# Supplementary Note: Sequence Variants of a 90-Residue Minibinder for 3-Hydroxyisobutyryl-CoA Hydrolase

The target was 3-hydroxyisobutyryl-CoA hydrolase.

Target sequence: MVINKMSPTSLKITLRQLMEGSSKTLQEVLTMEYRLSQGCMRGHDFHEGVRAVLIDKDQSPKWKPADLKEVTDEDLNNYFKSLGNNDLKF

Starting binder sequence, the first reference: ESAKEKFKRYFGEEVAEEFEREFVERFGEKGKEFLENLSFVEYARAYIAFLLIKKFGYDEVAKLDEAVYEQGAESDFFRFLHRFLRFLRR

The two are predicted to dock like this:
């Protein structure tokens, strides 16, 4: 894993996923994976990564936020929270 | 118990039959072969990947995969997604 290439938000998401996943049932892990994949598809940093790597090819993504200290718990919670009726169905 | 039978227990018979039918329709016999060789967890992840493709389109999911792969930030789901997309080619 190349930490310098990850956005601050993606790094904190990955760490939280590892910490929480160790104690979850399989259904809970799959639910978490689904929620995160939806969030990634819609997030600023995903689109910026696509821009920097695939479109403009400048390899200089401008992450939001740019600093680990600026990633709040509220920001992370939005990636992990229930999607309501749009959650993975069991 | 096979991966397919366990998938039916977790997600329901109607979902399982519709998933396999639609997946094979989209990816042909190669898709059927792919599903037959999966563990249960991989089968569930294939279903999640297929839901992403149905919602966002194959090309957008492939962009997500490449961006995640280039950043080196991987979860079990995204490692599976990369394998999934490489096997099914498009």
């Amino acid at each position: 894993m190349v930490i310098n290439k990850m956005s601050p938000t993606s790094l904190k998401i990955t760490l939280r996923q590892l910490m929480e996943g160790s104690s979850k049932t399989l259904q809970e892990v799959l639910t978490m994976e689904y929620r995160l994949s939806q969030g990634c598809m819609r997030g600023h940093d995903f689109h910026e990564g696509v821009r920097a790597v695939l479109i403009d090819k400048d390899q200089s993504p401008k992450w939001k936020p740019a600093d680990l200290k600026e990633v709040t718990d509220e920001d992370l919670n939005n990636y992990f929270k229930s999607l309501g009726n749009n959650d993975l169905k069991f | 118990e096979s991966a397919k039978e366990k998938f039916k227990r977790y997600f329901g018979e109607e979902v399982a039959e519709e998933f396999e039918r639609e997946f094979v329709e989209r990816f042909g016999e190669k898709g059927k072969e792919f599903l037959e060789n999966l563990s249960f967890v991989e089968y569930a992840r294939a279903y999640i990947a297929f839901l992403l493709i149905k919602k966002f389109g194959y090309d957008e999911v492939a962009k997500l995969d490449e961006a995640v792969y280039e950043q080196g930030a991987e979860s079990d789901f995204f490692r599976f997604l990369h394998r999934f997309l490489r096997f099914l080619r498009r």

The structures below were computed, and every change in binding is a prediction rather than a laboratory measurement.

## Helices 1, 4, 5 and 6

The first variant, F11V/R45H, changed two binder residues: Phe11 on helix 1 became valine, and Arg45 on helix 4 became histidine. Model output for F11V/R45H: impaired binding to the target. The reference stayed as it was. Neither it nor the variant was placed on the target with confidence, so no contacts could be compared. Valine is smaller than phenylalanine and has no aromatic ring, while histidine carries less positive charge than arginine at neutral pH. Either loss may have contributed, and the pair cannot be separated here.

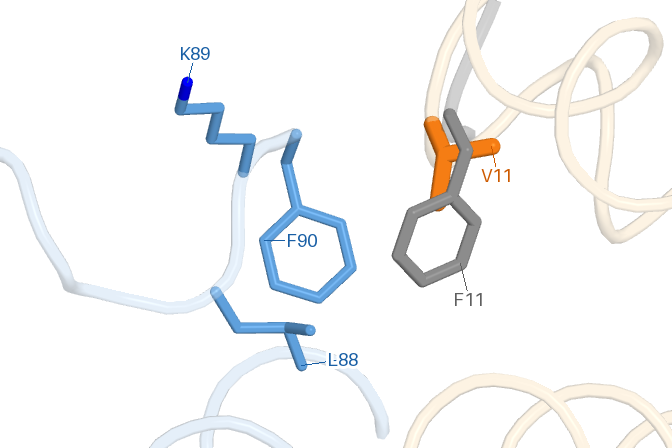
Close-up of F11V, with the old side chain in gray, the new one in orange and target residues Leu88, Lys89 and Phe90 in blue. Here and below, any dashes link polar atoms that lie close in one sampled model; a bond that most other predictions lack is treated as absent in the text.

The next variant returned to Phe11 alone. F11Y kept the aromatic ring and added a hydroxyl group. Predicted affinity class for F11Y: compromised. The mutation was not kept. The placement was again uncertain, so the contacts offered no explanation. One inference that fits both variants at this position is that it favored a side chain both aromatic and fully nonpolar: valine lacked the ring, and tyrosine brought a polar group.

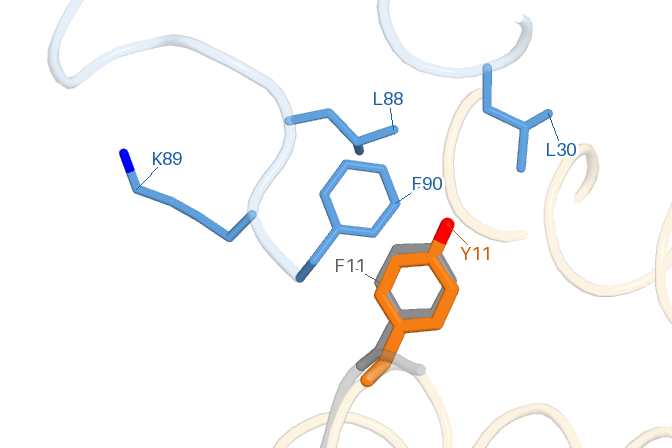
Close-up of F11Y, with target residues Leu30, Leu88, Lys89 and Phe90.

L51N/K63A combined a mutation on helix 4 with one on helix 5. Leu51, a greasy side chain, became the polar asparagine, and Lys63, long and positively charged, became the short alanine. Predicted binding of the binder after L51N/K63A was worse than that of the reference, which was retained. With no reliable placement before or after, the cause stayed open. Both mutations removed hydrophobic surface, since even lysine has a long aliphatic stem, and this may have mattered. The result does not show which position was responsible.

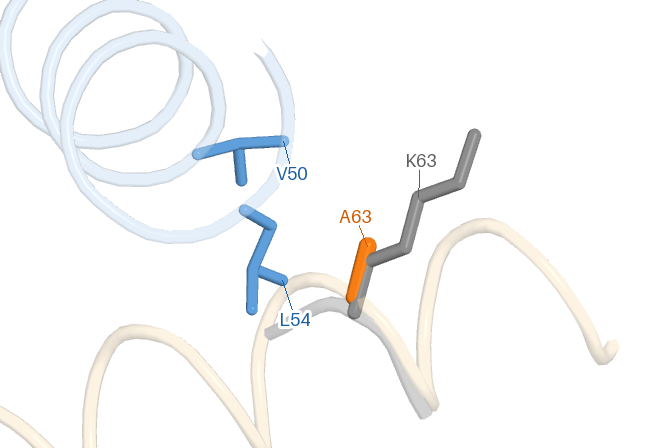
Close-up of K63A, with target residues Val50 and Leu54.

V41E/F77H placed a negative charge on helix 4 and replaced a phenylalanine on helix 6 with the more polar histidine. Under V41E/F77H, predicted affinity for the target went down, and neither mutation was carried forward. Contacts could not be assigned with confidence on either side of the comparison. Both mutations exchanged a hydrophobic side chain for a more polar one, which would be unfavorable if these positions faced a greasy surface. That remains an inference about the pair, not about either residue.

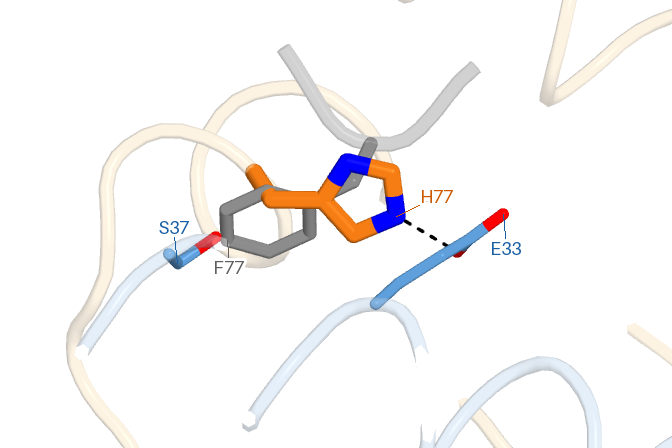
Close-up of F77H, with target residues Glu33 and Ser37.

## The C-terminal end of helix 5

Q71M acted near the end of helix 5, exchanging the polar amide of Gln71 for the flexible, hydrophobic side chain of methionine. Model output for Q71M: greatly improved binding to the target. The variant became the new reference. Gln71 had no dependable placement, whereas Met71 was modelled against Trp63 of the target. A nonpolar side chain of this length is a natural partner for a large aromatic surface, and that probably accounted for at least part of the gain.

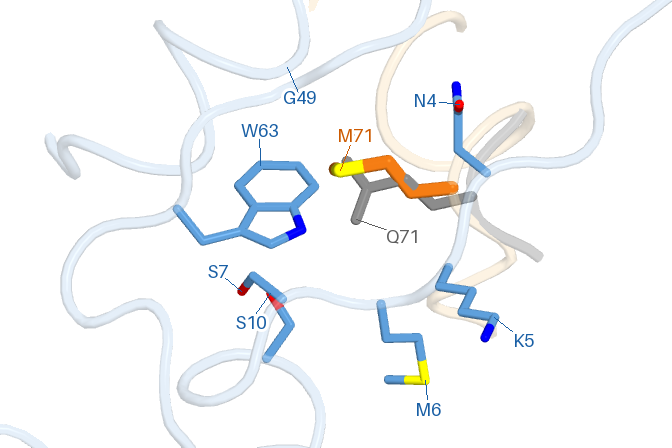
Close-up of Q71M, with target residues Asn4, Lys5, Met6, Ser7, Ser10, Gly49 and Trp63.

K6E/E70A reversed the charge at position 6 on helix 1 and removed the charge at position 70 on helix 5, next to Met71. Predicted affinity class for K6E/E70A: improved. Both mutations were carried forward. Residue 6 had no lasting contact with the target either as lysine or as glutamate. Glu70 had lain against the target's Val53; Ala70 made only slight contact with Lys5, Val53 and Trp63. Elsewhere, Ala67 gained packing on Gly49, and Met71 gained both packing on Ser7 and a hydrogen bond between its backbone and that of Ser7. Removing a charge from beside hydrophobic Val53 may have helped, but the separate effects of the two mutations are unknown.

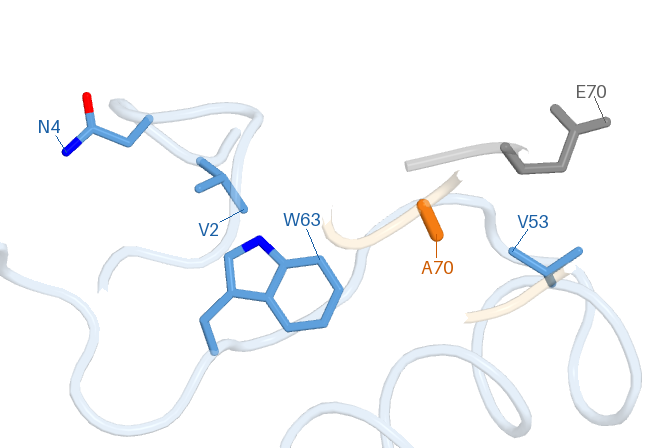
Close-up of E70A, with target residues Val2, Asn4, Val53 and Trp63.

## Helix 4 and its neighbors on helix 5

R45Y/V61L replaced the positively charged Arg45 on helix 4 with tyrosine and enlarged Val61 on helix 5 to leucine. Predicted binding of the binder after R45Y/V61L was far worse than that of the reference, which was kept. In the reference, Arg45 formed a salt bridge with the target's Glu33. Tyr45 lost it and rested on Leu30 instead. Residue 61 touched Met41 only lightly in both forms. Tyrosine cannot replace arginine's positive charge, so the lost salt bridge is a likely contributor, although V61L was also present. Packing of the binder's Phe77 on Ser37 and Phe78 on Cys40 disappeared as well.

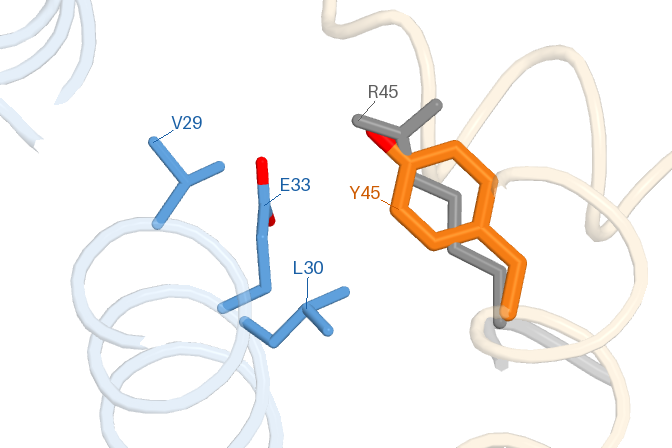
Close-up of R45Y, with target residues Val29, Leu30 and Glu33.

L52E/M71P put a negative charge in place of Leu52 on helix 4 and a proline in place of Met71 on helix 5. Under L52E/M71P, predicted affinity for the target dropped sharply, and both mutations were discarded. Leu52 had packed on the target's Ser37. Met71 had covered Ser7, Ser10, Asp45, Phe46 and Trp63 while keeping its backbone hydrogen bond with Ser7. Neither new residue was placed confidently. The variant gave up two hydrophobic side chains at once, which plausibly weakened the interface, but the contribution of each was not isolated.

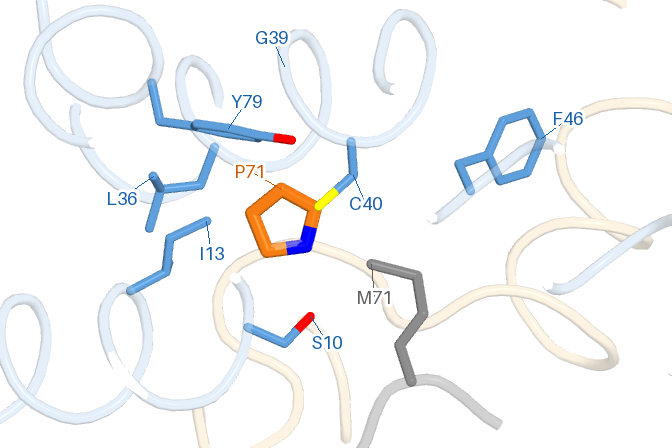
Close-up of M71P, laid onto the earlier design's pose, with target residues Ser10, Ile13, Leu36, Gly39, Cys40, Phe46 and Tyr79.

Y47Q exchanged an aromatic residue on helix 4 for the smaller, polar glutamine. Model output for Y47Q: strongly impaired binding to the target. Tyr47 was therefore retained. It had packed on the target's Leu88, and Gln47 made only slight contact there. The likely reason is the loss of aromatic, hydrophobic surface against leucine, which an amide side chain covers poorly.

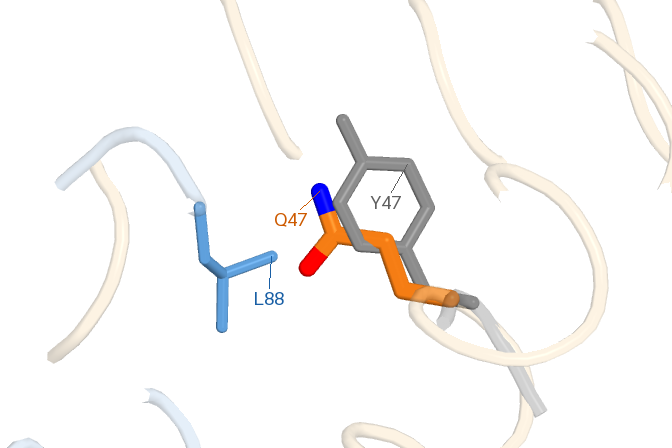
Close-up of Y47Q, with target residue Leu88.

I48V, one residue further along helix 4, trimmed isoleucine by a single methylene group while keeping it hydrophobic and branched. Predicted affinity class for I48V: improved. The mutation was carried forward. Ile48 had packed on Leu30, Tyr34 and Leu88 of the target; Val48 kept the last two but not Leu30. Around it, Leu52 gained packing on Tyr34 and Lys63 on Phe46. Lys55 exchanged a hydrogen bond with Gln38 for one with Asn86, while Phe77 and Phe78 lost their packing on Ser37 and Cys40. The contacts went both ways and did not clearly explain the gain. A slightly smaller side chain may simply have fitted better.

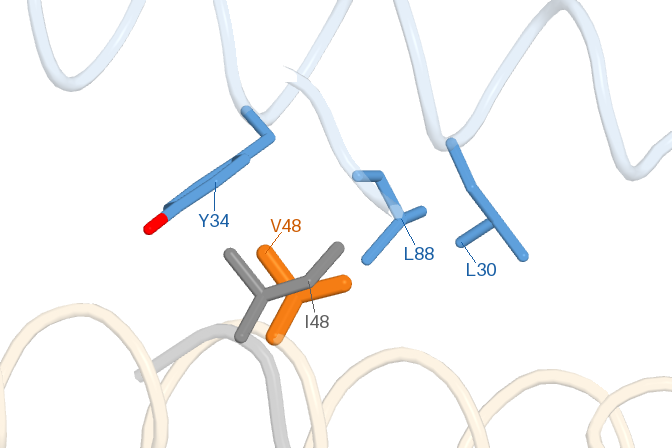
Close-up of I48V, with target residues Leu30, Tyr34 and Leu88.

## The loop after helix 5

A73L enlarged a small residue in the loop between helices 5 and 6. Predicted binding of the binder after A73L was better than that of the reference, and Leu73 became part of the new one. The backbone of Ala73 had made a hydrogen bond to the target's Ser10. With leucine that bond was gone, but the side chain packed on Ser10 and Ile13. Leu52 and Lys55 regained contact with Gln38, the latter by a hydrogen bond, and Leu64 packed on Ser37. In exchange, Phe11 and Tyr47 lost their packing on Leu88, and Leu51 lost its packing on Tyr34. The added hydrophobic surface against Ile13 is the most plausible source of the benefit.

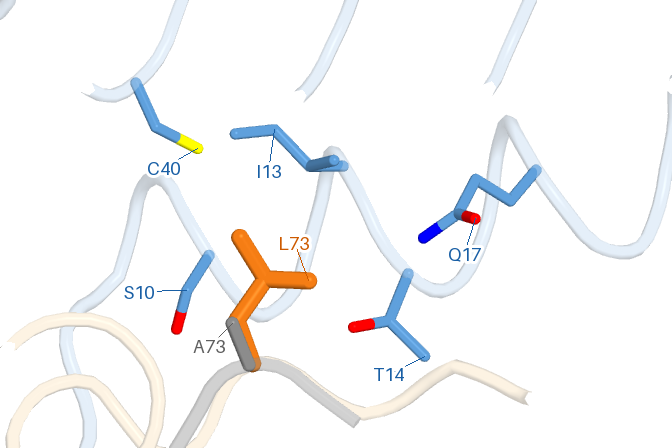
Close-up of A73L, with target residues Ser10, Ile13, Thr14, Gln17 and Cys40.

## Helices 4 and 5 and the loop between helices 5 and 6

E66K reversed the charge of a residue in the middle of helix 5. Under E66K, predicted affinity for the target held steady, and the reference was left unchanged. Glu66 and Lys66 both packed on the target's Leu54, while Tyr10 on helix 1 gained packing on Phe90. Leucine is uncharged, so a neighbor of either sign could plausibly lay its aliphatic portion against it equally well.

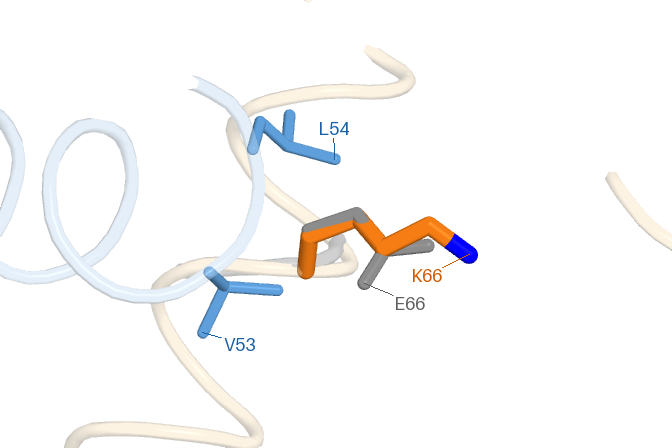
Close-up of E66K, with target residues Val53 and Leu54.

Y47E tested a negatively charged residue at position 47 of helix 4. Model output for Y47E: essentially unaltered binding to the target. The mutation was not adopted. In this reference, which already contained Val48 and Leu73, Tyr47 made only slight contact with Leu88. Glu47 packed on Phe90 instead, as did Val15. Losses included Tyr10's packing on Gln27 and both Leu52's packing and Lys55's hydrogen bond on Gln38. Tyr47 had less contact to lose than when Y47Q was tried, which may explain the milder result.

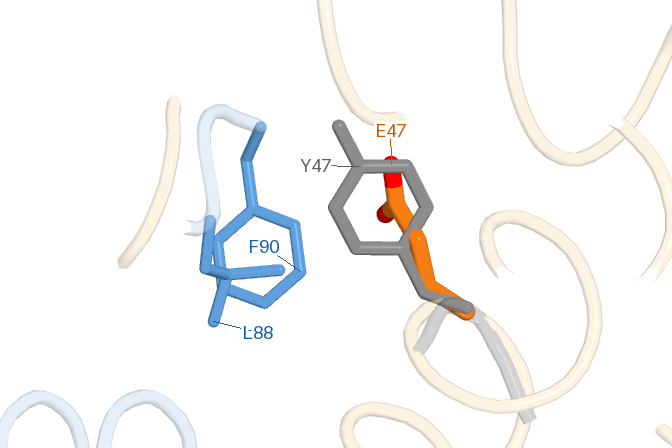
Close-up of Y47E, with target residues Leu88 and Phe90.

R45G removed the whole side chain of Arg45 on helix 4. Predicted affinity class for R45G: severely compromised. Arginine was kept. Its salt bridge with the target's Glu33 vanished, and Gly45 made no lasting contact. Ser75 gained a hydrogen bond to Glu33, but this evidently did not compensate in the prediction. Met71 also lost its packing on Ser10. Because R45G was a single mutation, it tied the large loss to position 45, most simply through the missing positive charge opposite glutamate.

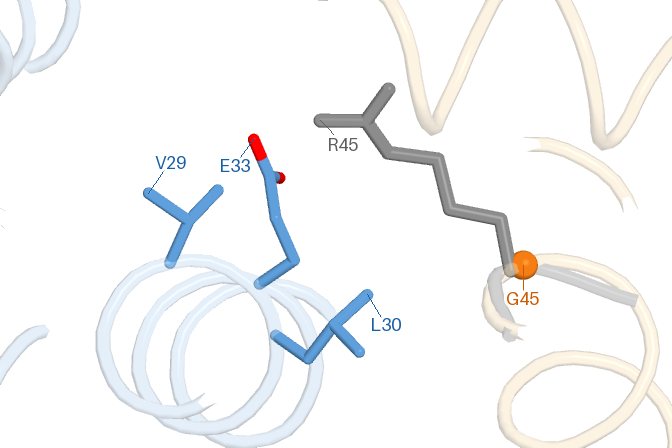
Close-up of R45G, with target residues Val29, Leu30 and Glu33.

V68E introduced a negative charge on helix 5 in place of a hydrophobic valine. Predicted binding of the binder after V68E was worse than that of the reference, which remained in place. Neither Val68 nor Glu68 had a stable contact with the target, so no direct interaction accounted for the decline. Nearby, Leu64 lost its packing on Ser37, and Lys55 packed on Gln38 rather than hydrogen bonding to it. A charge may have been unwelcome within the binder itself, but the contacts do not establish this.

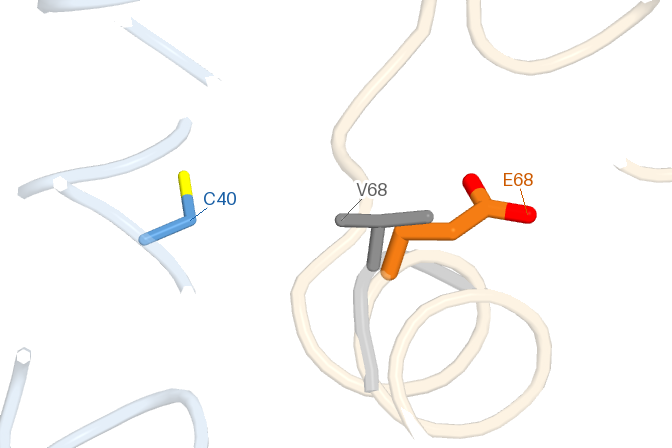
Close-up of V68E, with target residue Cys40.

G72P replaced the most flexible amino acid with the most restricted, in the loop just after Met71. Under G72P, predicted affinity for the target went down, and glycine was retained. Gly72 had only grazed Met6 and Ser10. Pro72 packed on Met6, and its backbone formed a hydrogen bond to Ser10, yet Met71 lost its own backbone hydrogen bond to Ser10. The local gains therefore did not translate into better predicted binding. Proline's rigidity may have disturbed the neighboring backbone.

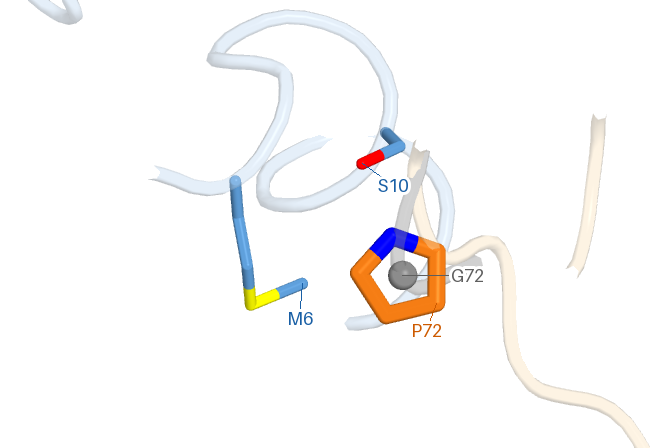
Close-up of G72P, with target residues Met6 and Ser10.

## The assembled interface

The best design overall was the reference carrying K6E, I48V, E70A, Q71M and A73L. Its predicted binding was far better than that of the starting design, and its placement on the target was modelled with confidence.

Final binder sequence: ESAKEEFKRYFGEEVAEEFEREFVERFGEKGKEFLENLSFVEYARAYVAFLLIKKFGYDEVAKLDEAVYAMGLESDFFRFLHRFLRFLRR

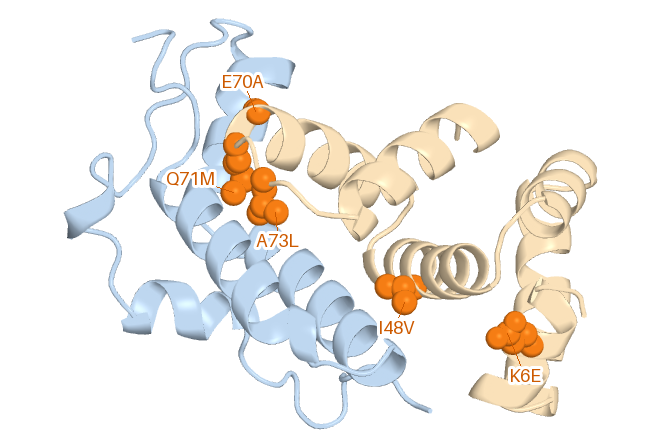
The whole final complex, with the target in pale blue, the binder in pale orange and the side chains that differ from the start shown as orange spheres.

## What this target wants from a binder

The predictions favored a mostly hydrophobic contact surface with a few well-placed polar links. At position 71, a long nonpolar side chain was preferred: methionine reached Ser7, Ser10, Asp45 and Trp63 of the target, and its arrival brought a large predicted gain over glutamine. At position 73, leucine outperformed alanine, packing on Ser10 and Ile13. Glycine was the better choice between them, at position 72.

On helix 4, position 45 called for arginine opposite the target's Glu33. Every replacement there accompanied a loss, and glycine showed it in isolation. Position 48 favored a compact hydrophobic residue, with valine ahead of isoleucine, facing Leu30, Tyr34 and Leu88. Position 47 depended on context: glutamine was costly while tyrosine packed on Leu88, but glutamate was tolerated once that contact had weakened. On helix 1, phenylalanine at position 11 remained the best choice tested, and it packed on Phe90 in the final model.

Polar or charged substitutions at hydrophobic positions 41, 51, 52 and 77 are best avoided, although each was tested only alongside another mutation. Position 68 also disfavored glutamate, despite having no steady contact. Position 66 accepted either charge. The value of glutamate at position 6 and alanine at position 70 remains a joint result, not evidence for either alone.